User: How can a helical minibinder hold a site where greasy methionine, phenylalanine and leucine side chains lie among charged groups and exposed backbone? The target is the UPF0250 protein Hneap_1265 from Chromatiales.

Target sequence: MDEFLTDKELEIQKHNEEVKAEEAALERETLLEFPCQFPIKIMGPATDDFEAQIRALVTAQLGELPASVWKIRPSAKGNFVGMTLTFTATSKAQIDALYRAITAHPDVKMCL

Starting binder: SKEMVELKRKQGEVLEKVKEKVKKGEMTEKVDKELKREFVKVSRYYLEKLRKIYGPPERVELMIKSMKELEKALEKWPFEEVAGLLQ

A model of the two together, with the target as the first chain:
Amino acid sequence: MDEFLTDKELEIQKHNEEVKAEEAALERETLLEFPCQFPIKIMGPATDDFEAQIRALVTAQLGELPASVWKIRPSAKGNFVGMTLTFTATSKAQIDALYRAITAHPDVKMCL
Amino acid sequence: SKEMVELKRKQGEVLEKVKEKVKKGEMTEKVDKELKREFVKVSRYYLEKLRKIYGPPERVELMIKSMKELEKALEKWPFEEVAGLLQ
Repeated sequence: MDEFLTDKELEIQKHNEEVKAEEAALERETLLEFPCQFPIKIMGPATDDFEAQIRALVTAQLGELPASVWKIRPSAKGNFVGMTLTFTATSKAQIDALYRAITAHPDVKMCL
Repeated sequence: SKEMVELKRKQGEVLEKVKEKVKKGEMTEKVDKELKREFVKVSRYYLEKLRKIYGPPERVELMIKSMKELEKALEKWPFEEVAGLLQ
């Protein structure tokens, strides 16, 4: 029961859900009023390199931001770092591009 | 969405169990594995439900990818180590 659907089963469902996906996309667009303050949570290894790399990825997407957009905290035993970015989002495309860039990083263990 | 709220709620229930077991010093290897299994099952179930209901919005697909990486971390580390960052 806990397996993802097979590729074949998923493809059969895609046609029936196309109208629903378009409606959901419109709802997502109308539920966010831009500009808005948008938080993103990132988890990865507690290294200076990881933190610097995530900051560089965000800068490449959004430009330079004040340090206050970041809140950084360690995991319980310090093996991971949590990085929360709160930024002024101007579009859904901007948010999606940022998620895409962050999750492409091989050491990112969670992006929410 | 109602389904996203349910995902967060169900994940939160498991994370509160982890917090309570850690506080009481009851996080044995068996309990750790059981809670990890519960968290993974809840997360996979609701993410697939979200994909099925709404189609594959890019954010849901990226959350599924993120979940797969988190599962790899859970195989290597105690749940206590990462649980606080998941809230």

Model: It has to cover nonpolar surface while giving partners to the polar groups it shields from water. All structures and shifts in binding discussed here are computed, not measured.

User: I'm thinking about E3I. The binder's Glu3, in helix 1, has no steady target contact. Worth it?

Model: Probably, yes. A gain in binding is predicted, so this becomes the baseline. Ile3 has no steady contact either, but the pose shifts and binder Glu81 gains a hydrogen bond to the target's Ala76 backbone. Nothing local explains the gain.

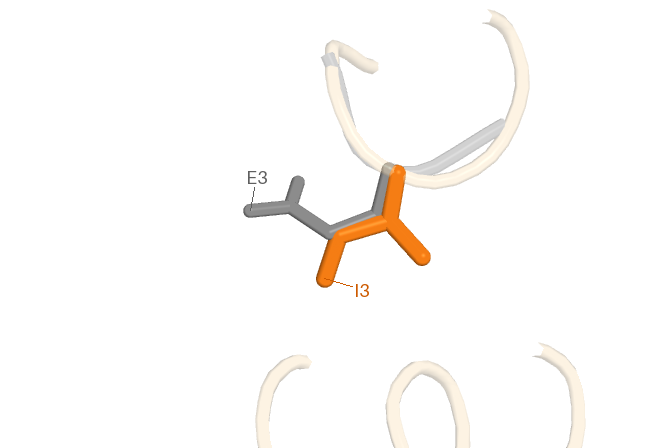
E3I, with the old binder laid onto the new pose, the old side chain gray and the new orange; target residues, blue elsewhere, are too distant to draw. Here and below, any dashes link polar atoms that lie close in one sampled model; the description keeps to bonds found in a majority of the models.

User: Binder Glu81, in helix 4, hydrogen-bonds to the target's Ser75 and Asn79 and the backbone of Ala76, Lys77 and Asn79. Does E81Q reduce affinity?

Model: Yes, predicted affinity drops sharply, and no reliable pose emerges. This target loop probably favors a charged carboxylate over a neutral amide.

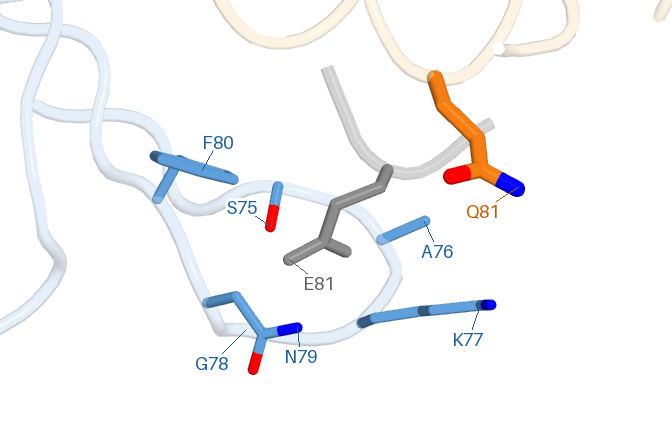
E81Q beside the target's Ser75 through Phe80.

User: Does P57W+L85Y leave binding intact? Binder Pro57, in a loop, has no steady contact, while Leu85 rests against the target's Met43, Arg73, Ser75 and Phe80 through Gly82.

Model: No, it is predicted to impair binding severely. The binder cannot be placed with confidence. Tyrosine may crowd the target's strands, though the tryptophan could also be responsible.

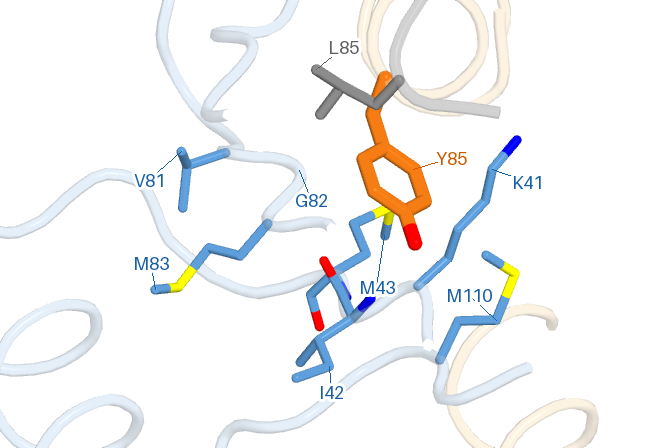
L85Y near the target's Lys41, Met43, Val81 and Met110.

User: Binder Ala73, in helix 3, only grazes the target's Met43. Would you expect A73V to loosen the hold?

Model: No, the modelled hold tightens, and the change is kept. Val73 reaches the target's Met43, Phe80 and Lys109, so its extra methyl groups likely fill a nonpolar gap.

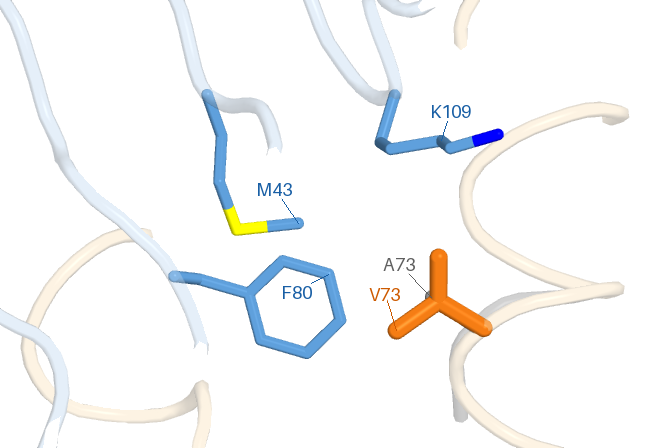
A73V with the target's Met43, Phe80 and Lys109.

User: Binder Leu70 shares a backbone hydrogen bond with the target's Lys109, Glu81 holds the target's loop, and Leu85 covers its strands. Is binding better after L70V+E81H+L85D, or not?

Model: Not. It's predicted to be far worse, with no dependable pose. Losing the Glu81 carboxylate could suffice, given E81Q, but the three effects cannot be separated.

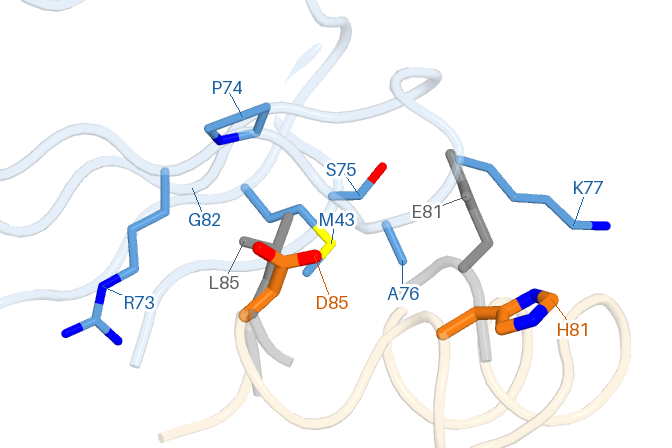
L85D and E81H near the target's Met43, Arg73, Ser75 and Lys77.

User: Is Y54F+E69R worth it? Binder Tyr54, in helix 2, touches the target's Leu26 and Thr30, and Glu69, in helix 3, touches its Lys109.

Model: Not for binding; little difference is expected, so the baseline stays. Phe54 has no steady contact, while Arg69 hydrogen-bonds to the target's backbone at Thr103, His105 and Val108. A loss and a gain may cancel.

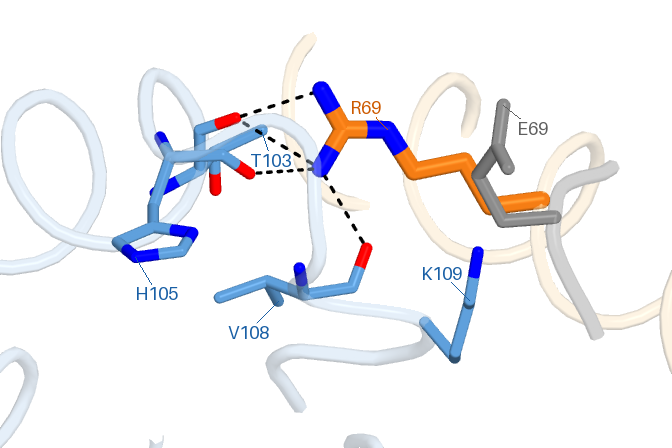
E69R with the target's Thr103, His105, Val108 and Lys109.

User: Binder Ser1 lies against the target's Glu29, with a hydrogen bond between their backbones. Does S1N reduce affinity?

Model: No, computed affinity stays about as is, and the baseline stands. Asn1 loses that contact, suggesting it contributes little here.

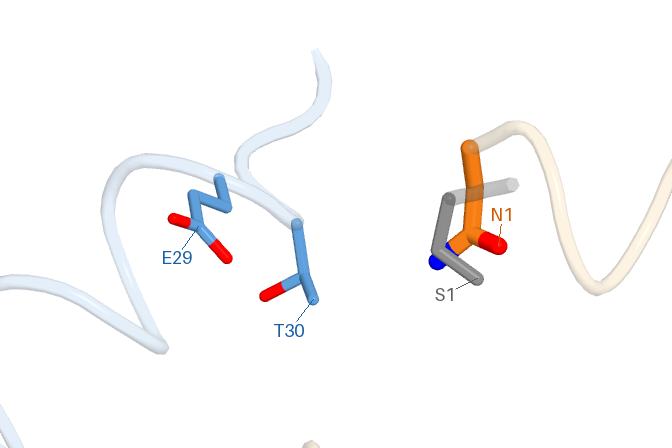
S1N beside the target's Glu29 and Thr30.

User: Does E69R+G84D leave binding intact? Binder Glu69 touches the target's Lys109, and the Gly84 backbone, in helix 4, hydrogen-bonds to its Arg73.

Model: Yes, and predicted binding improves, so both are carried forward. Arg69 again bonds to the target's Thr103, His105 and Val108, whose backbone carbonyls suit a guanidinium group. Asp84 keeps glycine's bond and may complement the positive charge nearby. Neither change is isolated.

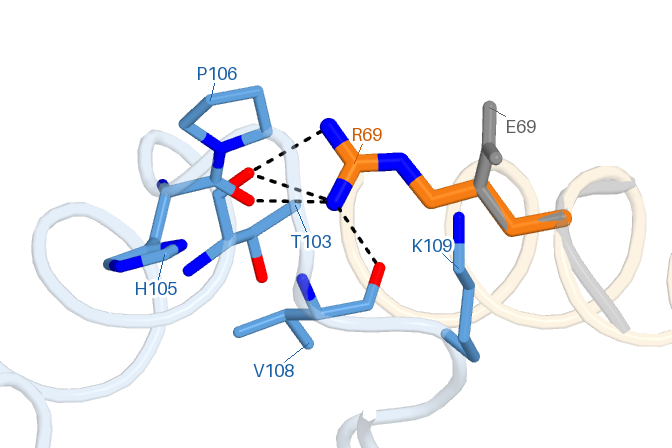
E69R among the target's Thr103, His105, Pro106, Val108 and Lys109.

User: Trp77, in a binder loop, leans on the target's Asn79 and Phe80. Would you expect W77E to loosen the hold?

Model: No, the modelled hold is about unchanged, and the baseline keeps tryptophan. Glu77 still touches the target's Phe80, so the large ring seems dispensable here.

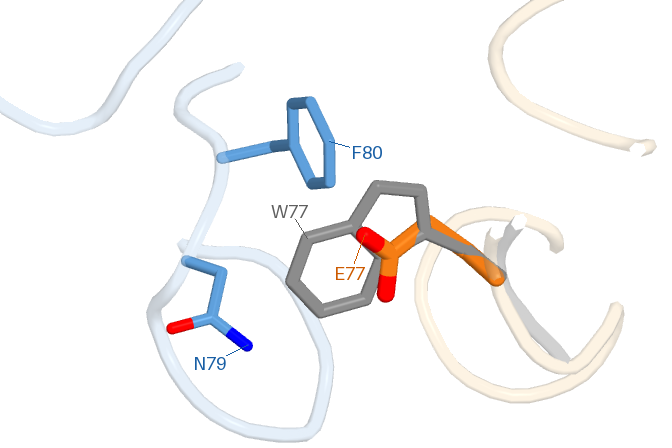
W77E beside the target's Asn79 and Phe80.

User: Binder Val73, Val82 and Leu85 all meet the target's Met43 and Phe80. Is binding better after V73Y+V82M+L85E, or not?

Model: Better, yes, by prediction, making this mutant the baseline. Tyr73 lies against the target's Phe80 and Lys109, and Met82 against its Met43 and Phe80. Glu85 retains much of leucine's packing, bonds to the target's Ala76 backbone, and uses its own backbone to bond to target Lys41. Both packing and polar pairing may contribute.

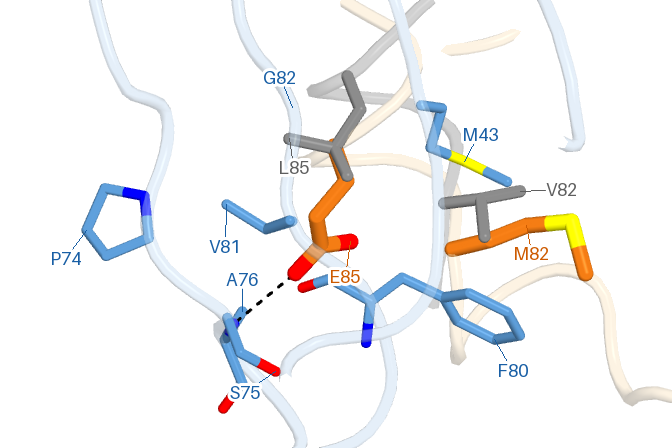
L85E and V82M with the target's Met43, Ser75, Ala76 and Phe80.

User: I'm considering S1P+L62I+R69S. Binder Ser1 bonds to the target's Glu29, Leu62 contacts its Tyr99 and Arg100, and Arg69 holds its backbone around His105. Worth it?

Model: Probably not; binding is predicted to fall steeply, leaving the pose uncertain. Serine is likely too short to replace arginine's hydrogen bonds, though the other changes may also hurt.

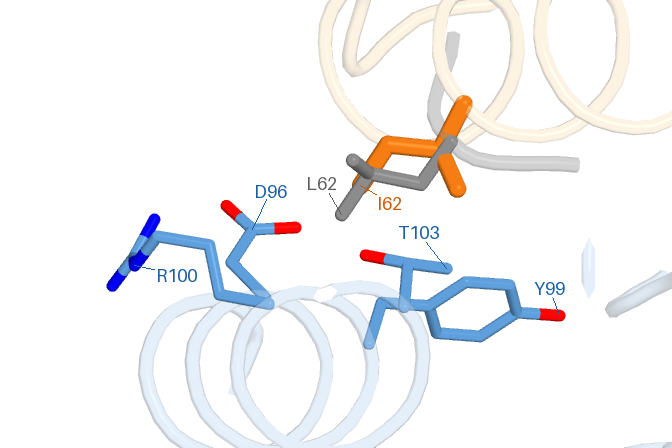
L62I near the target's Asp96, Tyr99, Arg100 and Thr103.

User: Does P57K+L70I+E85F reduce affinity? Binder Pro57 now touches the target's Thr30, Leu70 meets its Lys109 and Met110, and Glu85 bonds to its Lys41 and Ala76.

Model: Yes, it greatly reduces predicted affinity. The binder sits differently: Lys57 has no steady partner, Ile70 meets the target's Leu112, and Phe85 lies on its Lys41 through Met43, Met110 and Leu112. These greasy contacts apparently cannot make up for the lost arrangement.

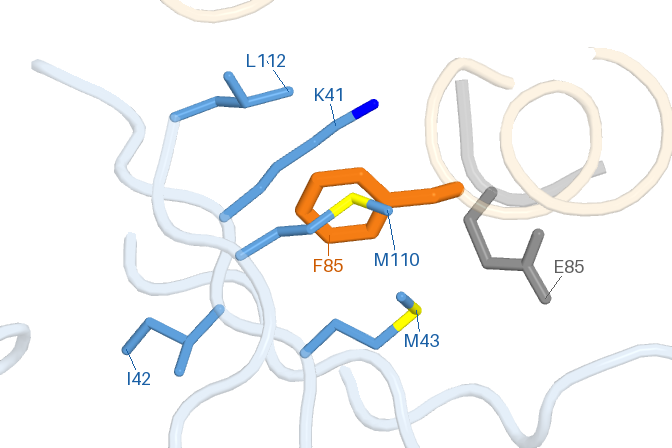
E85F, with the old binder laid onto the new pose, near the target's Lys41, Met43, Met110 and Leu112.

User: Binder Ser66 touches the target's Met110 and bonds to its Cys111 backbone, while Tyr73 meets its Phe80 and Lys109. Does S66L+Y73M leave binding intact?

Model: No, computed binding suffers badly. Leu66 contacts the target's Thr103 and Cys111 without the hydrogen bond, and Met73 adds its Met43. The pose shifts, and binder Ile3 loses its contact with target Glu29. Leucine's bulk or the missing ring could be responsible.

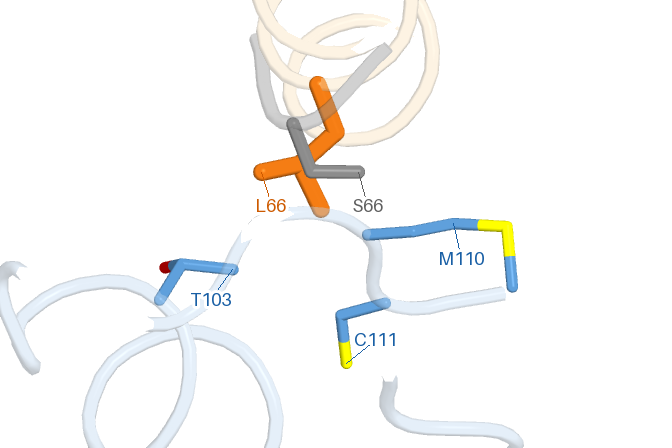
S66L with the target's Thr103, Met110 and Cys111.

User: Would you expect I3N+W77T+E85S to loosen the hold? Binder Ile3 contacts the target's Glu29, Trp77 its Asn79 and Phe80, and Glu85 its strands and Ala76.

Model: No, the predicted hold is much the same, and the baseline stays. Asn3 keeps the target's Glu29, Thr77 its Phe80, and Ser85 its Ser75, Phe80 and Val81. Glutamate's bonds disappear, but binder Glu81 gains a salt bridge to target Lys77 and the Leu86 backbone bonds to target Lys41, perhaps compensating.

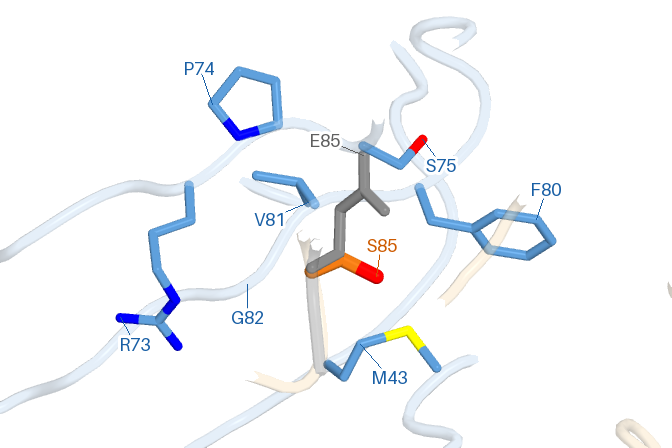
E85S near the target's Met43, Ser75, Phe80 and Val81.

User: Binder Pro57 touches the target's Thr30, and Glu81 touches its Lys77 and bonds to its Asn79. Is binding better after P57K+E81D, or not?

Model: Not. It's expected to be much worse, and no trustworthy pose results. Aspartate keeps the charge but may not reach the loop, and Lys57 may share the blame.

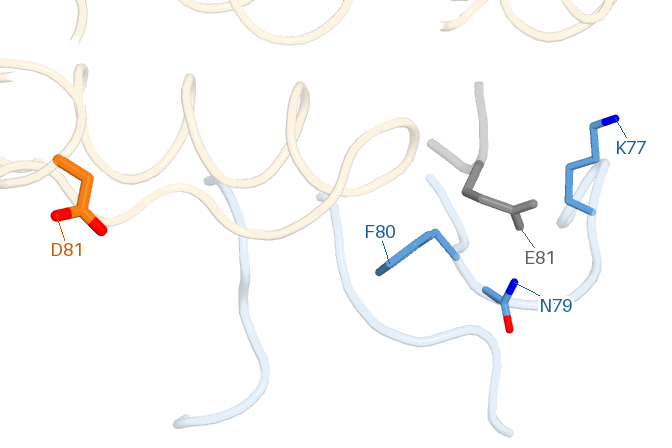
E81D, laid onto the earlier design's pose, beside the target's Lys77, Asn79 and Phe80.

User: Is W77E+M82V worth it? Binder Trp77 contacts the target's Asn79 and Phe80, and Met82 its Met43 and Phe80.

Model: Probably not; a large fall in binding is predicted. Glu77 just brushes the target's Phe80, while Val82 keeps methionine's partners. Since W77E alone is neutral on an earlier baseline, suspicion falls on valine's shorter reach, at least alongside Tyr73 and Glu85.

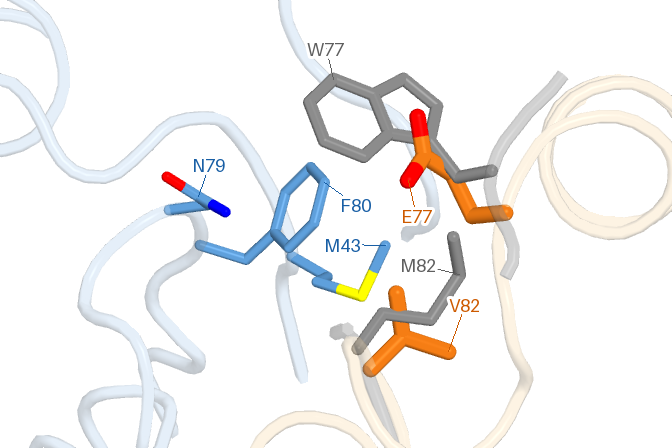
M82V and W77E with the target's Met43, Asn79 and Phe80.

User: Does E85L reduce affinity? Binder Glu85 sits on the target's strands and bonds to its Lys41 and Ala76.

Model: Yes, predicted affinity falls heavily. Leucine recovers its original contacts but makes neither hydrogen bond, and the binder loses distant contacts with the target's Glu29 and Leu112. On this baseline, a polar side chain may seat helix 4 better, consistent with the tolerated serine.

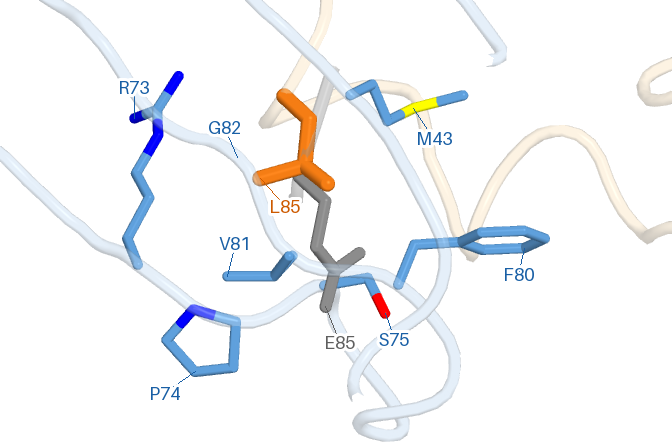
E85L among the target's Met43, Arg73, Ser75 and Phe80.

User: Does P57D+S66V leave binding intact? Binder Pro57 meets the target's Thr30, and Ser66 its Met110 and Cys111.

Model: Yes, and modelled binding improves, so both join the baseline. Asp57 forms a salt bridge with the target's Lys92, despite its like-charged Asp96 nearby. Val66 trades a hydrogen bond for packing against the target's Thr103, Val108, Lys109 and Met110, and binder Met4 and Leu7 reach its Leu112. Either change could supply the gain.

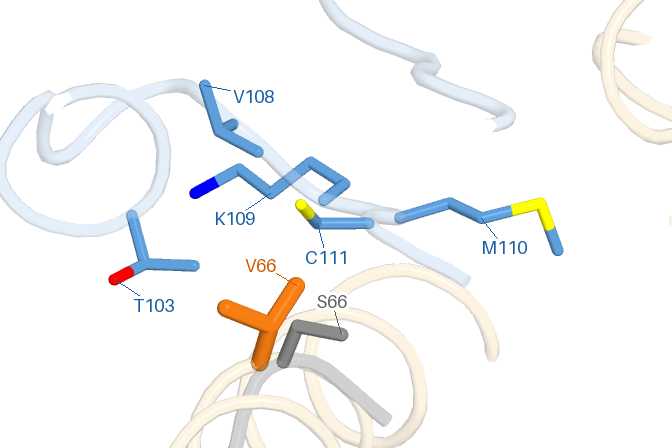
S66V with the target's Thr103 and Val108 through Cys111.

User: Binder Tyr73 rests against the target's Phe80 and Lys109. Would you expect Y73V to loosen the hold?

Model: Yes, the predicted hold loosens greatly. Val73 touches only the target's Met110, the pose shifts, and helix 1 loses contacts with its Leu112. Valine beats alanine on an earlier baseline, but this arrangement seems to need the ring's reach.

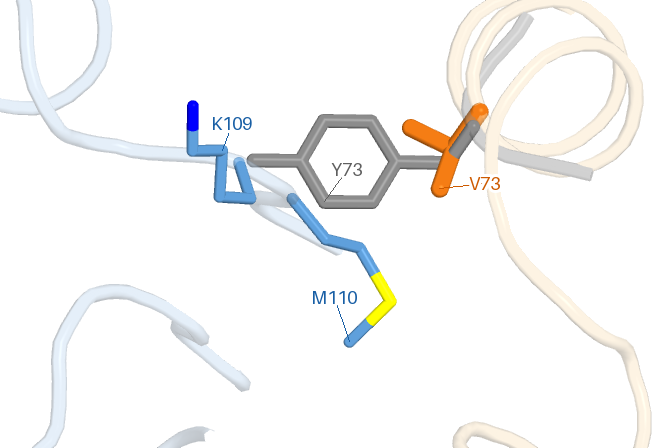
Y73V, with the old binder laid onto the new pose, near the target's Lys109 and Met110.

User: Which design comes out best overall?

Model: The one carrying E3I+P57D+S66V+E69R+A73Y+V82M+G84D+L85E. It is predicted to bind far better than the start, with a confidently modelled interface.

Its sequence: SKIMVELKRKQGEVLEKVKEKVKKGEMTEKVDKELKREFVKVSRYYLEKLRKIYGPDERVELMIKVMKRLEKYLEKWPFEEMADELQ

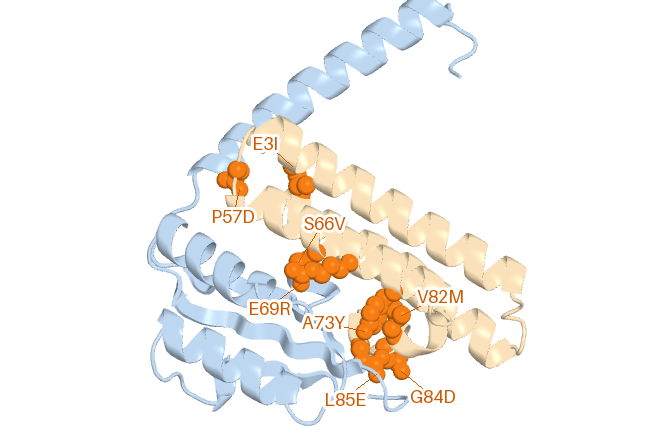
The whole final complex, with the target pale blue, the binder pale orange and side chains that differ from the start as orange spheres.

User: So what does this target want from a binder?

Model: The predictions favor nonpolar packing bordered by hydrogen bonds, carried mainly by helices 3 and 4. Single changes give the clearest support to glutamates at binder positions 81 and 85, facing the target's Ser75 to Asn79 loop, and tyrosine at 73, against its Phe80 and Lys109.

Combined changes suggest methionine at 82 beside the target's Phe80, compact valine at 66, arginine at 69 for backbone carbonyls, and aspartate at 57 near the target's Lys92. Binder position 77 appears more tolerant.

The predictions argue against neutralizing Glu81 and, once the surrounding changes are in place, against leucine at 85 or valine at 73. Aromatics or aspartate at 85, aspartate or histidine at 81, and lysine at 57 also look risky, though they appear only alongside other changes.